The starting design is an 80-residue helical minibinder that lays its second helix across a largely hydrophobic patch of a TIGR01777 family protein from Gammaproteobacteria.

Target: MFIYVILLYKIQREYKLKKIVIAGGSGYIGSSFQKKFKDKYQIKILTRSPKNTYDINELEDCDIIINLAGETIFPNRWTKSRKAKLQQSRYFYSKELLEAAEKFNVSHYVQASAISYYPPSKTKIYSEDDVIKMSANFSSKLVHKWESSINFSTNKNYSLLRIGPVIGSKSNFVIPLFLQFNNFLGGNIGSGEQILSWIHIEDVIDSMEFIINRKIFGPVNLVSPNPVTNHEMSEMIARVLHRPNYLHLPEVFYKTLFGNASELLLEGQNVEPKKLLESGFNFKFSDFSKAFKDSI

Starting binder: SDAEENAIEYKRLMRMARIYRRIIRALTDIIRWLLRQIAKAGGKEKKKLEFDLFLANLARFYVQIKLHITEIQMKEIENQ

Here is the predicted structure of the unmutated complex.
Amino acid sequence: MFIYVILLYKIQREYKLKKIVIAGGSGYIGSSFQKKFKDKYQIKILTRSPKNTYDINELEDCDIIINLAGETIFPNRWTKSRKAKLQQSRYFYSKELLEAAEKFNVSHYVQASAISYYPPSKTKIYSEDDVIKMSANFSSKLVHKWESSINFSTNKNYSLLRIGPVIGSKSNFVIPLFLQFNNFLGGNIGSGEQILSWIHIEDVIDSMEFIINRKIFGPVNLVSPNPVTNHEMSEMIARVLHRPNYLHLPEVFYKTLFGNASELLLEGQNVEPKKLLESGFNFKFSDFSKAFKDSI
Amino acid sequence: SDAEENAIEYKRLMRMARIYRRIIRALTDIIRWLLRQIAKAGGKEKKKLEFDLFLANLARFYVQIKLHITEIQMKEIENQ
């Protein structure tokens, strides 16, 4: 009797919760979102078949699709084959999920993108209102191709999350910086003038949930309101770690270590979270030093 | 097949990671030895040892990054 009542209660609770399907949900953002919101939503992590396809019928009863597949571009040495694989995977994968969202009349489709959509600049401040032509670098081309899978003229229940470098415990952005400074090699990356429009992982997942709840559509910049230059970041990291900050390794070092992906470290853009701020989103981590200290 | 290619690549990445960990351990031992020598030295000998320490730290950082990239690539295969 008691176990039967508990089972019926769980079935009723599950029926009432909105169902979110997350593609690429085993990654850093997806796992963090699931961990925090597992009691608020019915969350399913979508897995790919060995042939790199989804079972589209797994999406039939979902309310919300979050596509995080391939959302992270880590600075590593890209071969020609890996570049082609990344472009093909992200473009066609997003098209398949979008087609399923339309077929099953999903109430909200959320796709991860990146602030590499915006061209590098030391002076321009970008917002979601800016319409940008693709730049020449690999990451910008990939992001523009990635976003081109969405046709806003035919479906308006879409959100594009243009995510900045994510600060968090064991994030792919924080680990190399920690290693650099912990080895007494602290200093600027290249010129140090490039702008970092960073965001803390807690603000990423909180803003994702906020976007879903408030039904905020179109492109949305997921960045802290307080960007820093690389030089300012280096000084803050050195202070937090009690390490020197006088060794400015040249661009060629990073190009040798990371190849073409080094552009993610050597170039930057100042991006503001206009939609989040105008919608009333409250950032937990708006200060880089506190965000970095929380992540180590 | 893709599954066979992934298995071969994963084994290669595992071997690379093991090699990098060994190199990092050796460099860490060298760095500890250099710090002990620097504490005893003075003058020009100390400055030469301090430069050797800088090179050792740089080498360890480089290999630590190679290991991190290798581990990311292994996770990418695991998530397929």

The binder's F54, L58 and F61 gather around the target's L185, while N57, R60 and Q64 meet its N183. Farther along, the binder's I65, H68 and I72 cover the target's F74, N172, I175 and P176. All structures and effects here come from computation, and none has been confirmed by experiment. Each design alters the parent, the best binder so far; replaced residues are always the binder's, and their contacts the target's.

We begin with Q64→N/I65→K. Q64 rests on L179 and hydrogen-bonds to N183, while I65 sits against P176, L257 and F258. Computed against the parent, the pair is strongly negative for binding. The complex no longer settles into a reliable arrangement. Asparagine may be too short to reach N183, and lysine brings charge to a nonpolar surface.

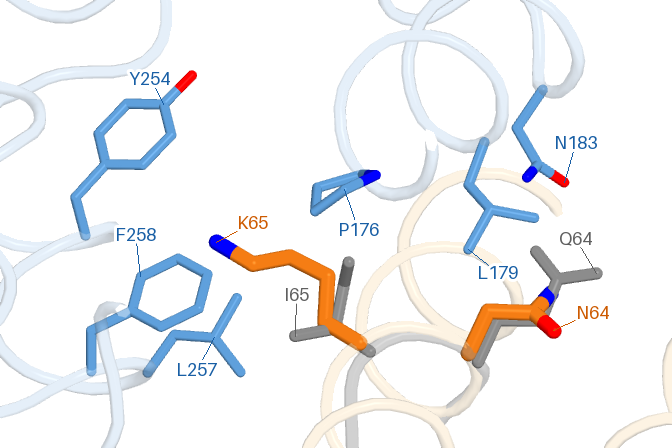
Q64→N/I65→K overlaid on the parent's pose near target P176, L179, N183 and L257, with old side chains gray, new ones orange and target residues blue. Dashes in these pictures mark polar contacts in a single prediction; the text goes by what most predictions agree on, which may be fewer bonds.

Q64→V/I65→M revisits those positions, with their hold on N183 and P176. The change is predicted to disfavor binding heavily, and the binder's placement is again uncertain. Methionine keeps position 65 hydrophobic, so I suspect valine's inability to replace the glutamine's hydrogen bond, though neither replacement is tested alone.

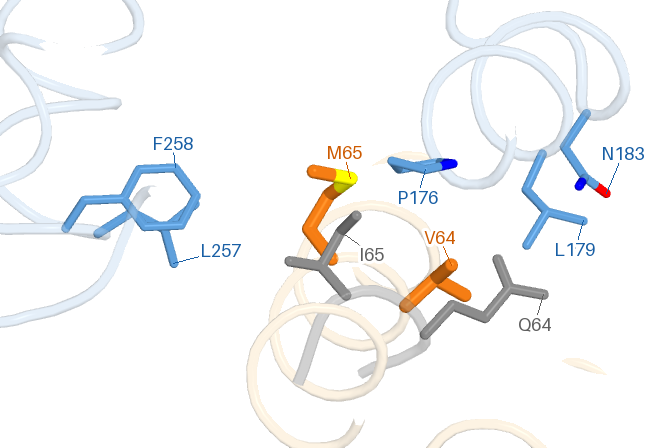
Q64→V/I65→M beside target P176, L179, N183, L257 and F258.

In R60→H/E76→D, the arginine hydrogen-bonds to N183 and the glutamate has no lasting partner. Relative to the parent, this is likely detrimental to binding. H60 keeps the bond and D76 grazes I73 and W78, but the binder's L58, F61 and Y62 all lose the target's F253. A small shift of the helix may be responsible.

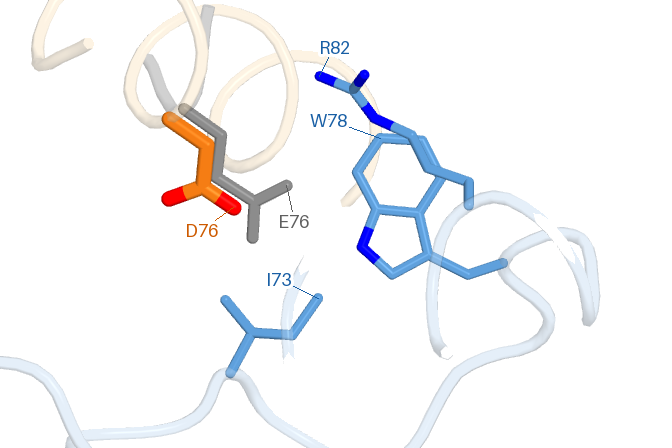
E76→D with target I73, W78 and R82.

L58→K/Q64→R replaces a leucine lying against L185 and F253, along with the glutamine bonded to N183. In this binder, the pair sharply reduces modelled binding. No dependable binding mode emerges, plausibly because both positive charges land beside hydrophobic target side chains.

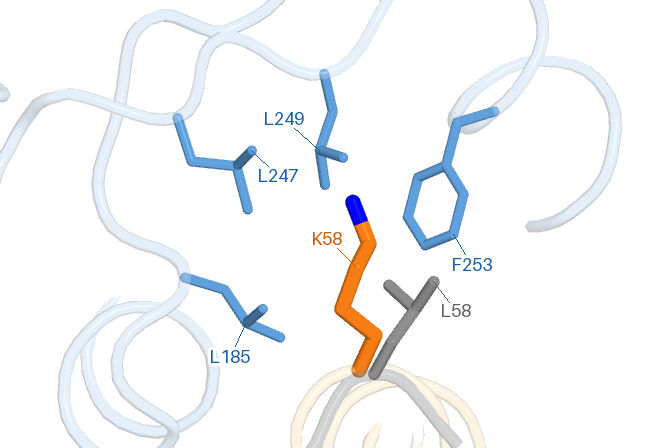
L58→K superimposed on the parent's pose, near target L185, L247, L249 and F253.

L58→F/I72→L changes that same leucine and an isoleucine touching F74 and N172. Incorporating both is expected to leave affinity about the same. F58 keeps L185 and L72 keeps N172, although contacts with the target's F74, F253 and L257 slip. Those peripheral contacts seem negotiable when the replacements stay hydrophobic.

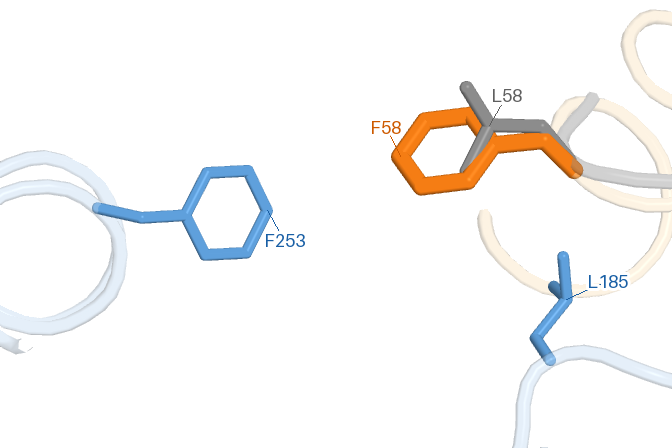
L58→F next to target L185 and F253.

F54→L/F61→M exchanges two aromatic rings: F54 lies on L185 and L247, and F61 spans L179, Q180, N183, L185 and F253. So edited, the binder is predicted to bind far less strongly, with no well-defined position on the target. Both newcomers are hydrophobic, which suggests that a ring's size and shape matter at one or both sites.

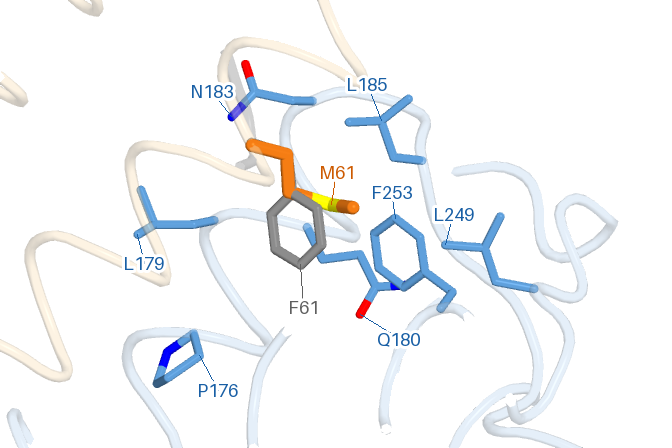
F61→M among target L179, Q180, N183, L185 and F253.

Next comes R60→E/H68→F, replacing the arginine bonded to N183 and a histidine that covers F74, I175 and P176. The computed comparison is positive for binding, and this design becomes the parent. F68 keeps the histidine's partners and adds N172, while E60 only brushes N183. Elsewhere, the binder's N79 gains a hydrogen bond to the target's S26, and its L58 and Y62 loosen from F253. A less polar ring probably suits the surface under position 68, though the two effects are not separated.

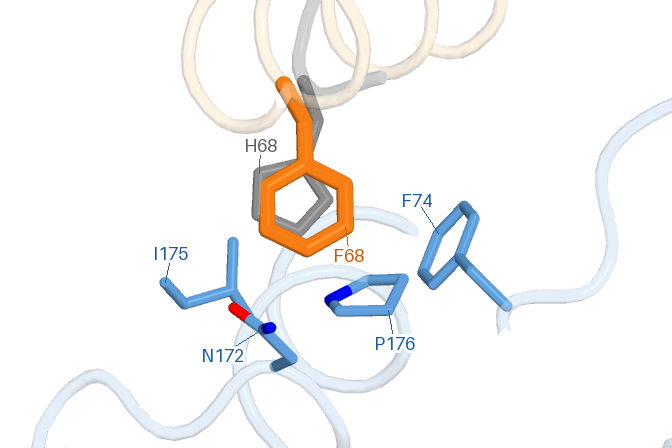
H68→F against target F74, N172, I175 and P176.

F61→M/F68→E removes both the ring between L179 and L185 and the new ring over I175 and P176. In the model, this strongly disfavors binding, and the docking becomes unreliable. Burying a carboxylate against isoleucine and proline should be costly, and methionine may again be a poor substitute at 61.

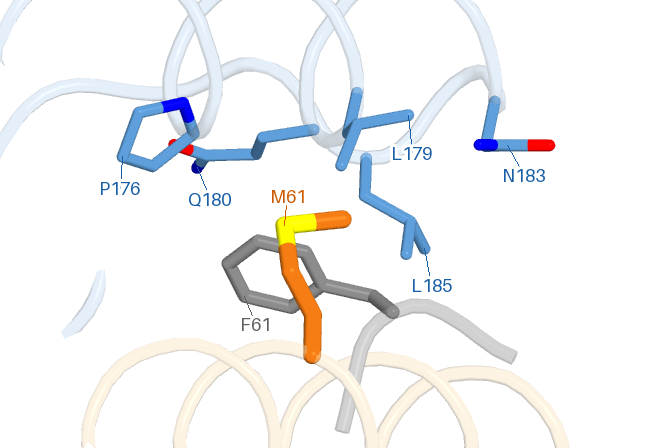
F61→M with target P176, L179, Q180, N183 and L185.

D52→A/N57→R alters an aspartate with no regular contact and an asparagine resting on N183. The pair is likely beneficial for binding, and both replacements are carried forward. A52 stays clear of the target, while R57 reaches F184, where a long arginine can lie against the ring. That is the visible gain, but alanine could also help by stabilizing the helix.

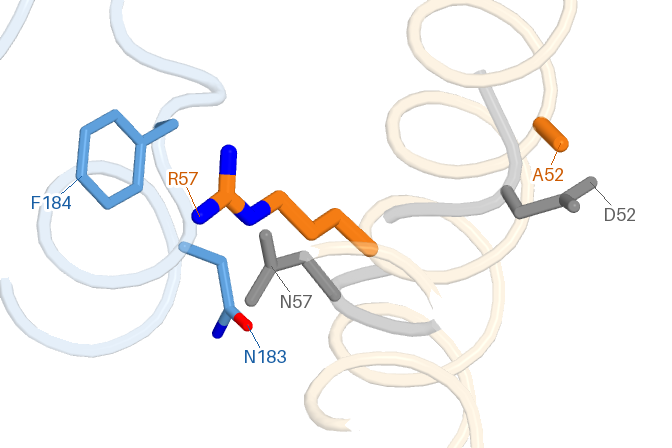
D52→A/N57→R, with target N183 and F184.

R57→M/F68→K replaces the arginine on F184 and the ring on I175 and P176. Here predicted binding drops steeply, leaving no trustworthy model of the complex. As with glutamate, a charge at 68 is the natural suspect, although losing the arginine may contribute.

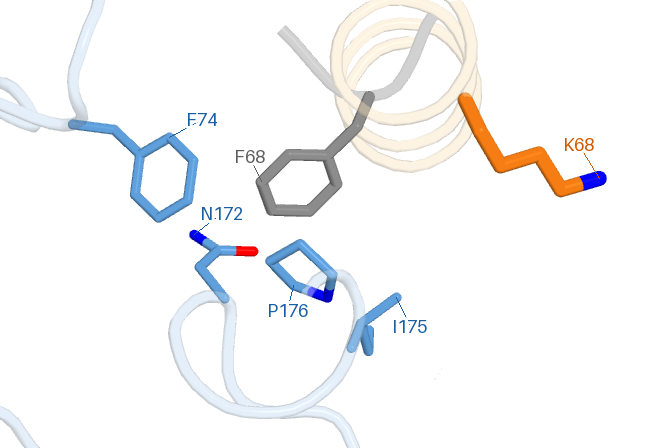
F68→K near target F74, N172, I175 and P176.

L58→F/E60→R acts on residues now only lightly engaged, L58 with L185 and F253, and E60 with N183. Incorporating them is expected to boost affinity, giving a new parent. F58 sits against both L185 and F253, R60 restores its hydrogen bond, and the binder's R57 now touches N183 too. The earlier design with F58 brought no gain, so the returning arginine may matter more.

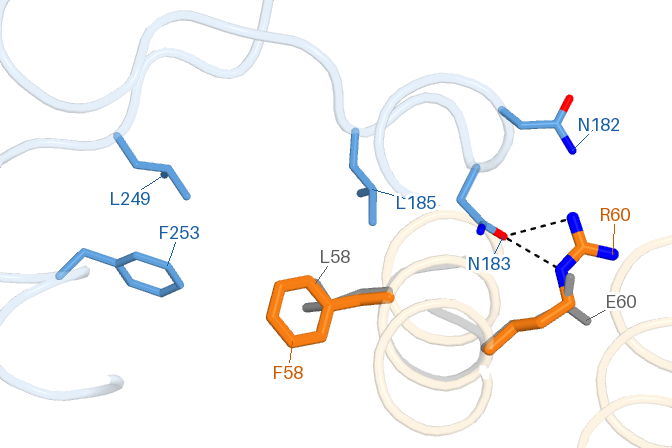
L58→F/E60→R beside target N182, N183, L185 and F253.

F68→N/E76→Y changes the ring on N172, I175 and P176, plus the unengaged glutamate. With these replacements, the binder is predicted to hold the target much more weakly. N68 just skims I175, and Y76 finds no consistent partner. Even without a charge, a small polar side chain seems unable to cover this patch.

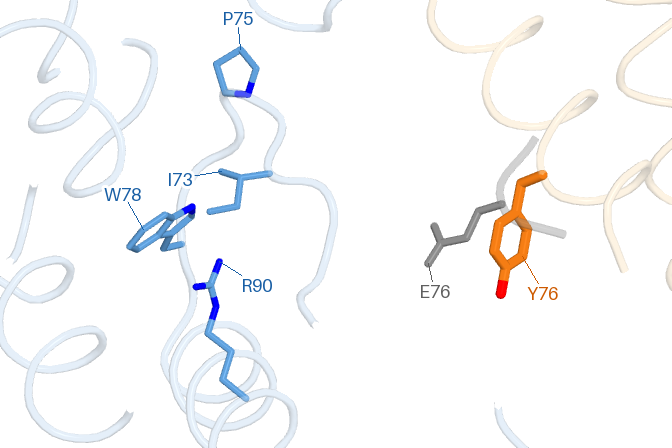
E76→Y near target I73, P75, W78 and R90.

N6→D/K48→I involves one residue in each of the first two helices, neither in sustained contact with the target. Against the parent, the computed result is flat, so the parent stays. The binder shifts and D6 forms a salt bridge with R82, while I48 remains uninvolved. An exposed ion pair may add little in competition with water.

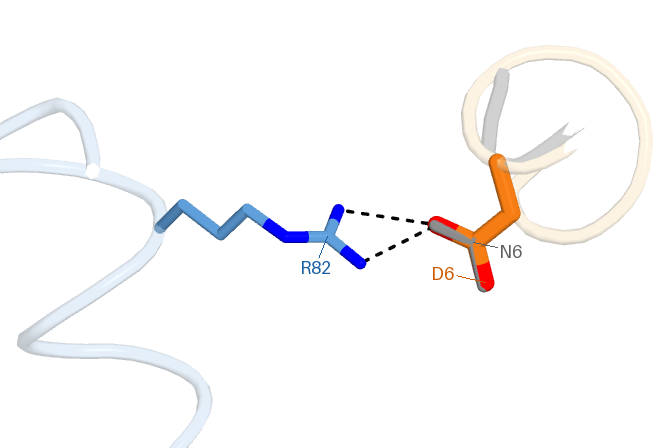
N6→D and target R82, with the parent overlaid on the new pose.

F58→L/I72→V trims the side chains on L185 and F253, and on N172. The predicted influence on binding is neutral, and neither is kept. L58 retains only L185, and V72 hardly reaches N172. Both positions apparently tolerate smaller hydrophobic residues.

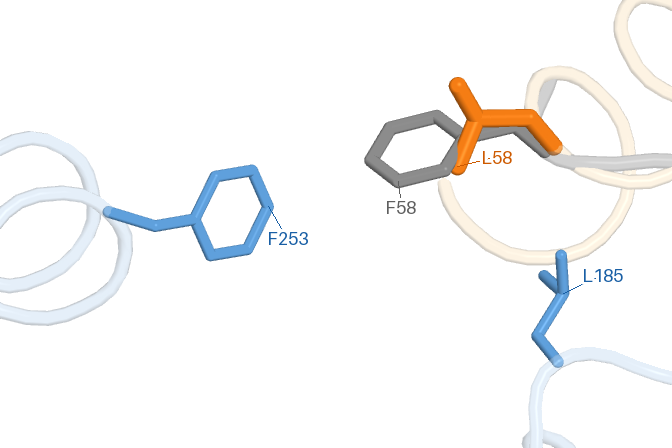
F58→L alongside target L185 and F253.

D2→I/L13→A lies in the first helix, where D2 brushes P50 and L13 has no stable target contact. This is likely neutral for binding. I2 settles against P50 and K51 while A13 stays free, suggesting that extra contact at this fringe counts for little.

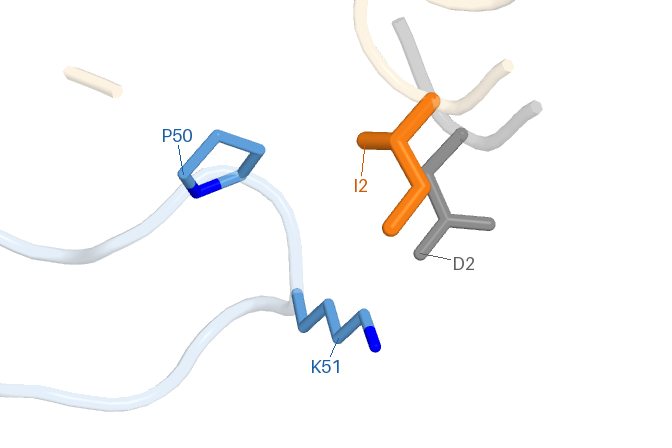
D2→I with target P50 and K51.

The best design overall is the parent produced by L58→F/E60→R. It differs from the start by D52→A/N57→R/L58→F/H68→F and is predicted to bind far better, through a confidently modelled interface.

Final binder: SDAEENAIEYKRLMRMARIYRRIIRALTDIIRWLLRQIAKAGGKEKKKLEFALFLARFARFYVQIKLFITEIQMKEIENQ

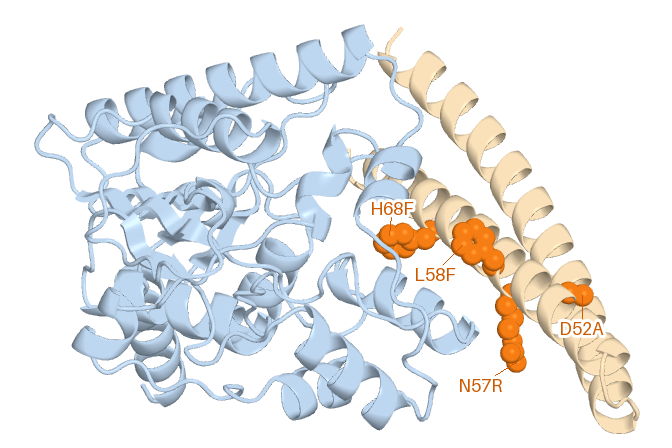
The final complex, target pale blue and binder pale orange, with side chains that differ from the start as orange spheres.

For this target, the predictions favor a helix with a hydrophobic, aromatic-rich face: phenylalanine at binder position 68 over the target's I175 and P176, phenylalanines at 54 and 61 around its L185, and isoleucine at 65 on its P176. Positions 58 and 72 accept hydrophobic residues of varying size. Alongside, they favor the binder's R60 and Q64 hydrogen-bonding to the target's N183, with R57 reaching its F184. Since replacements came in pairs, individual assignments remain inferences. The designs that fare worst put charge at 58, 65 or 68, shrink 68 to asparagine, give up the ring at 61, or replace Q64, while new contacts from the first helix bring no computed gain.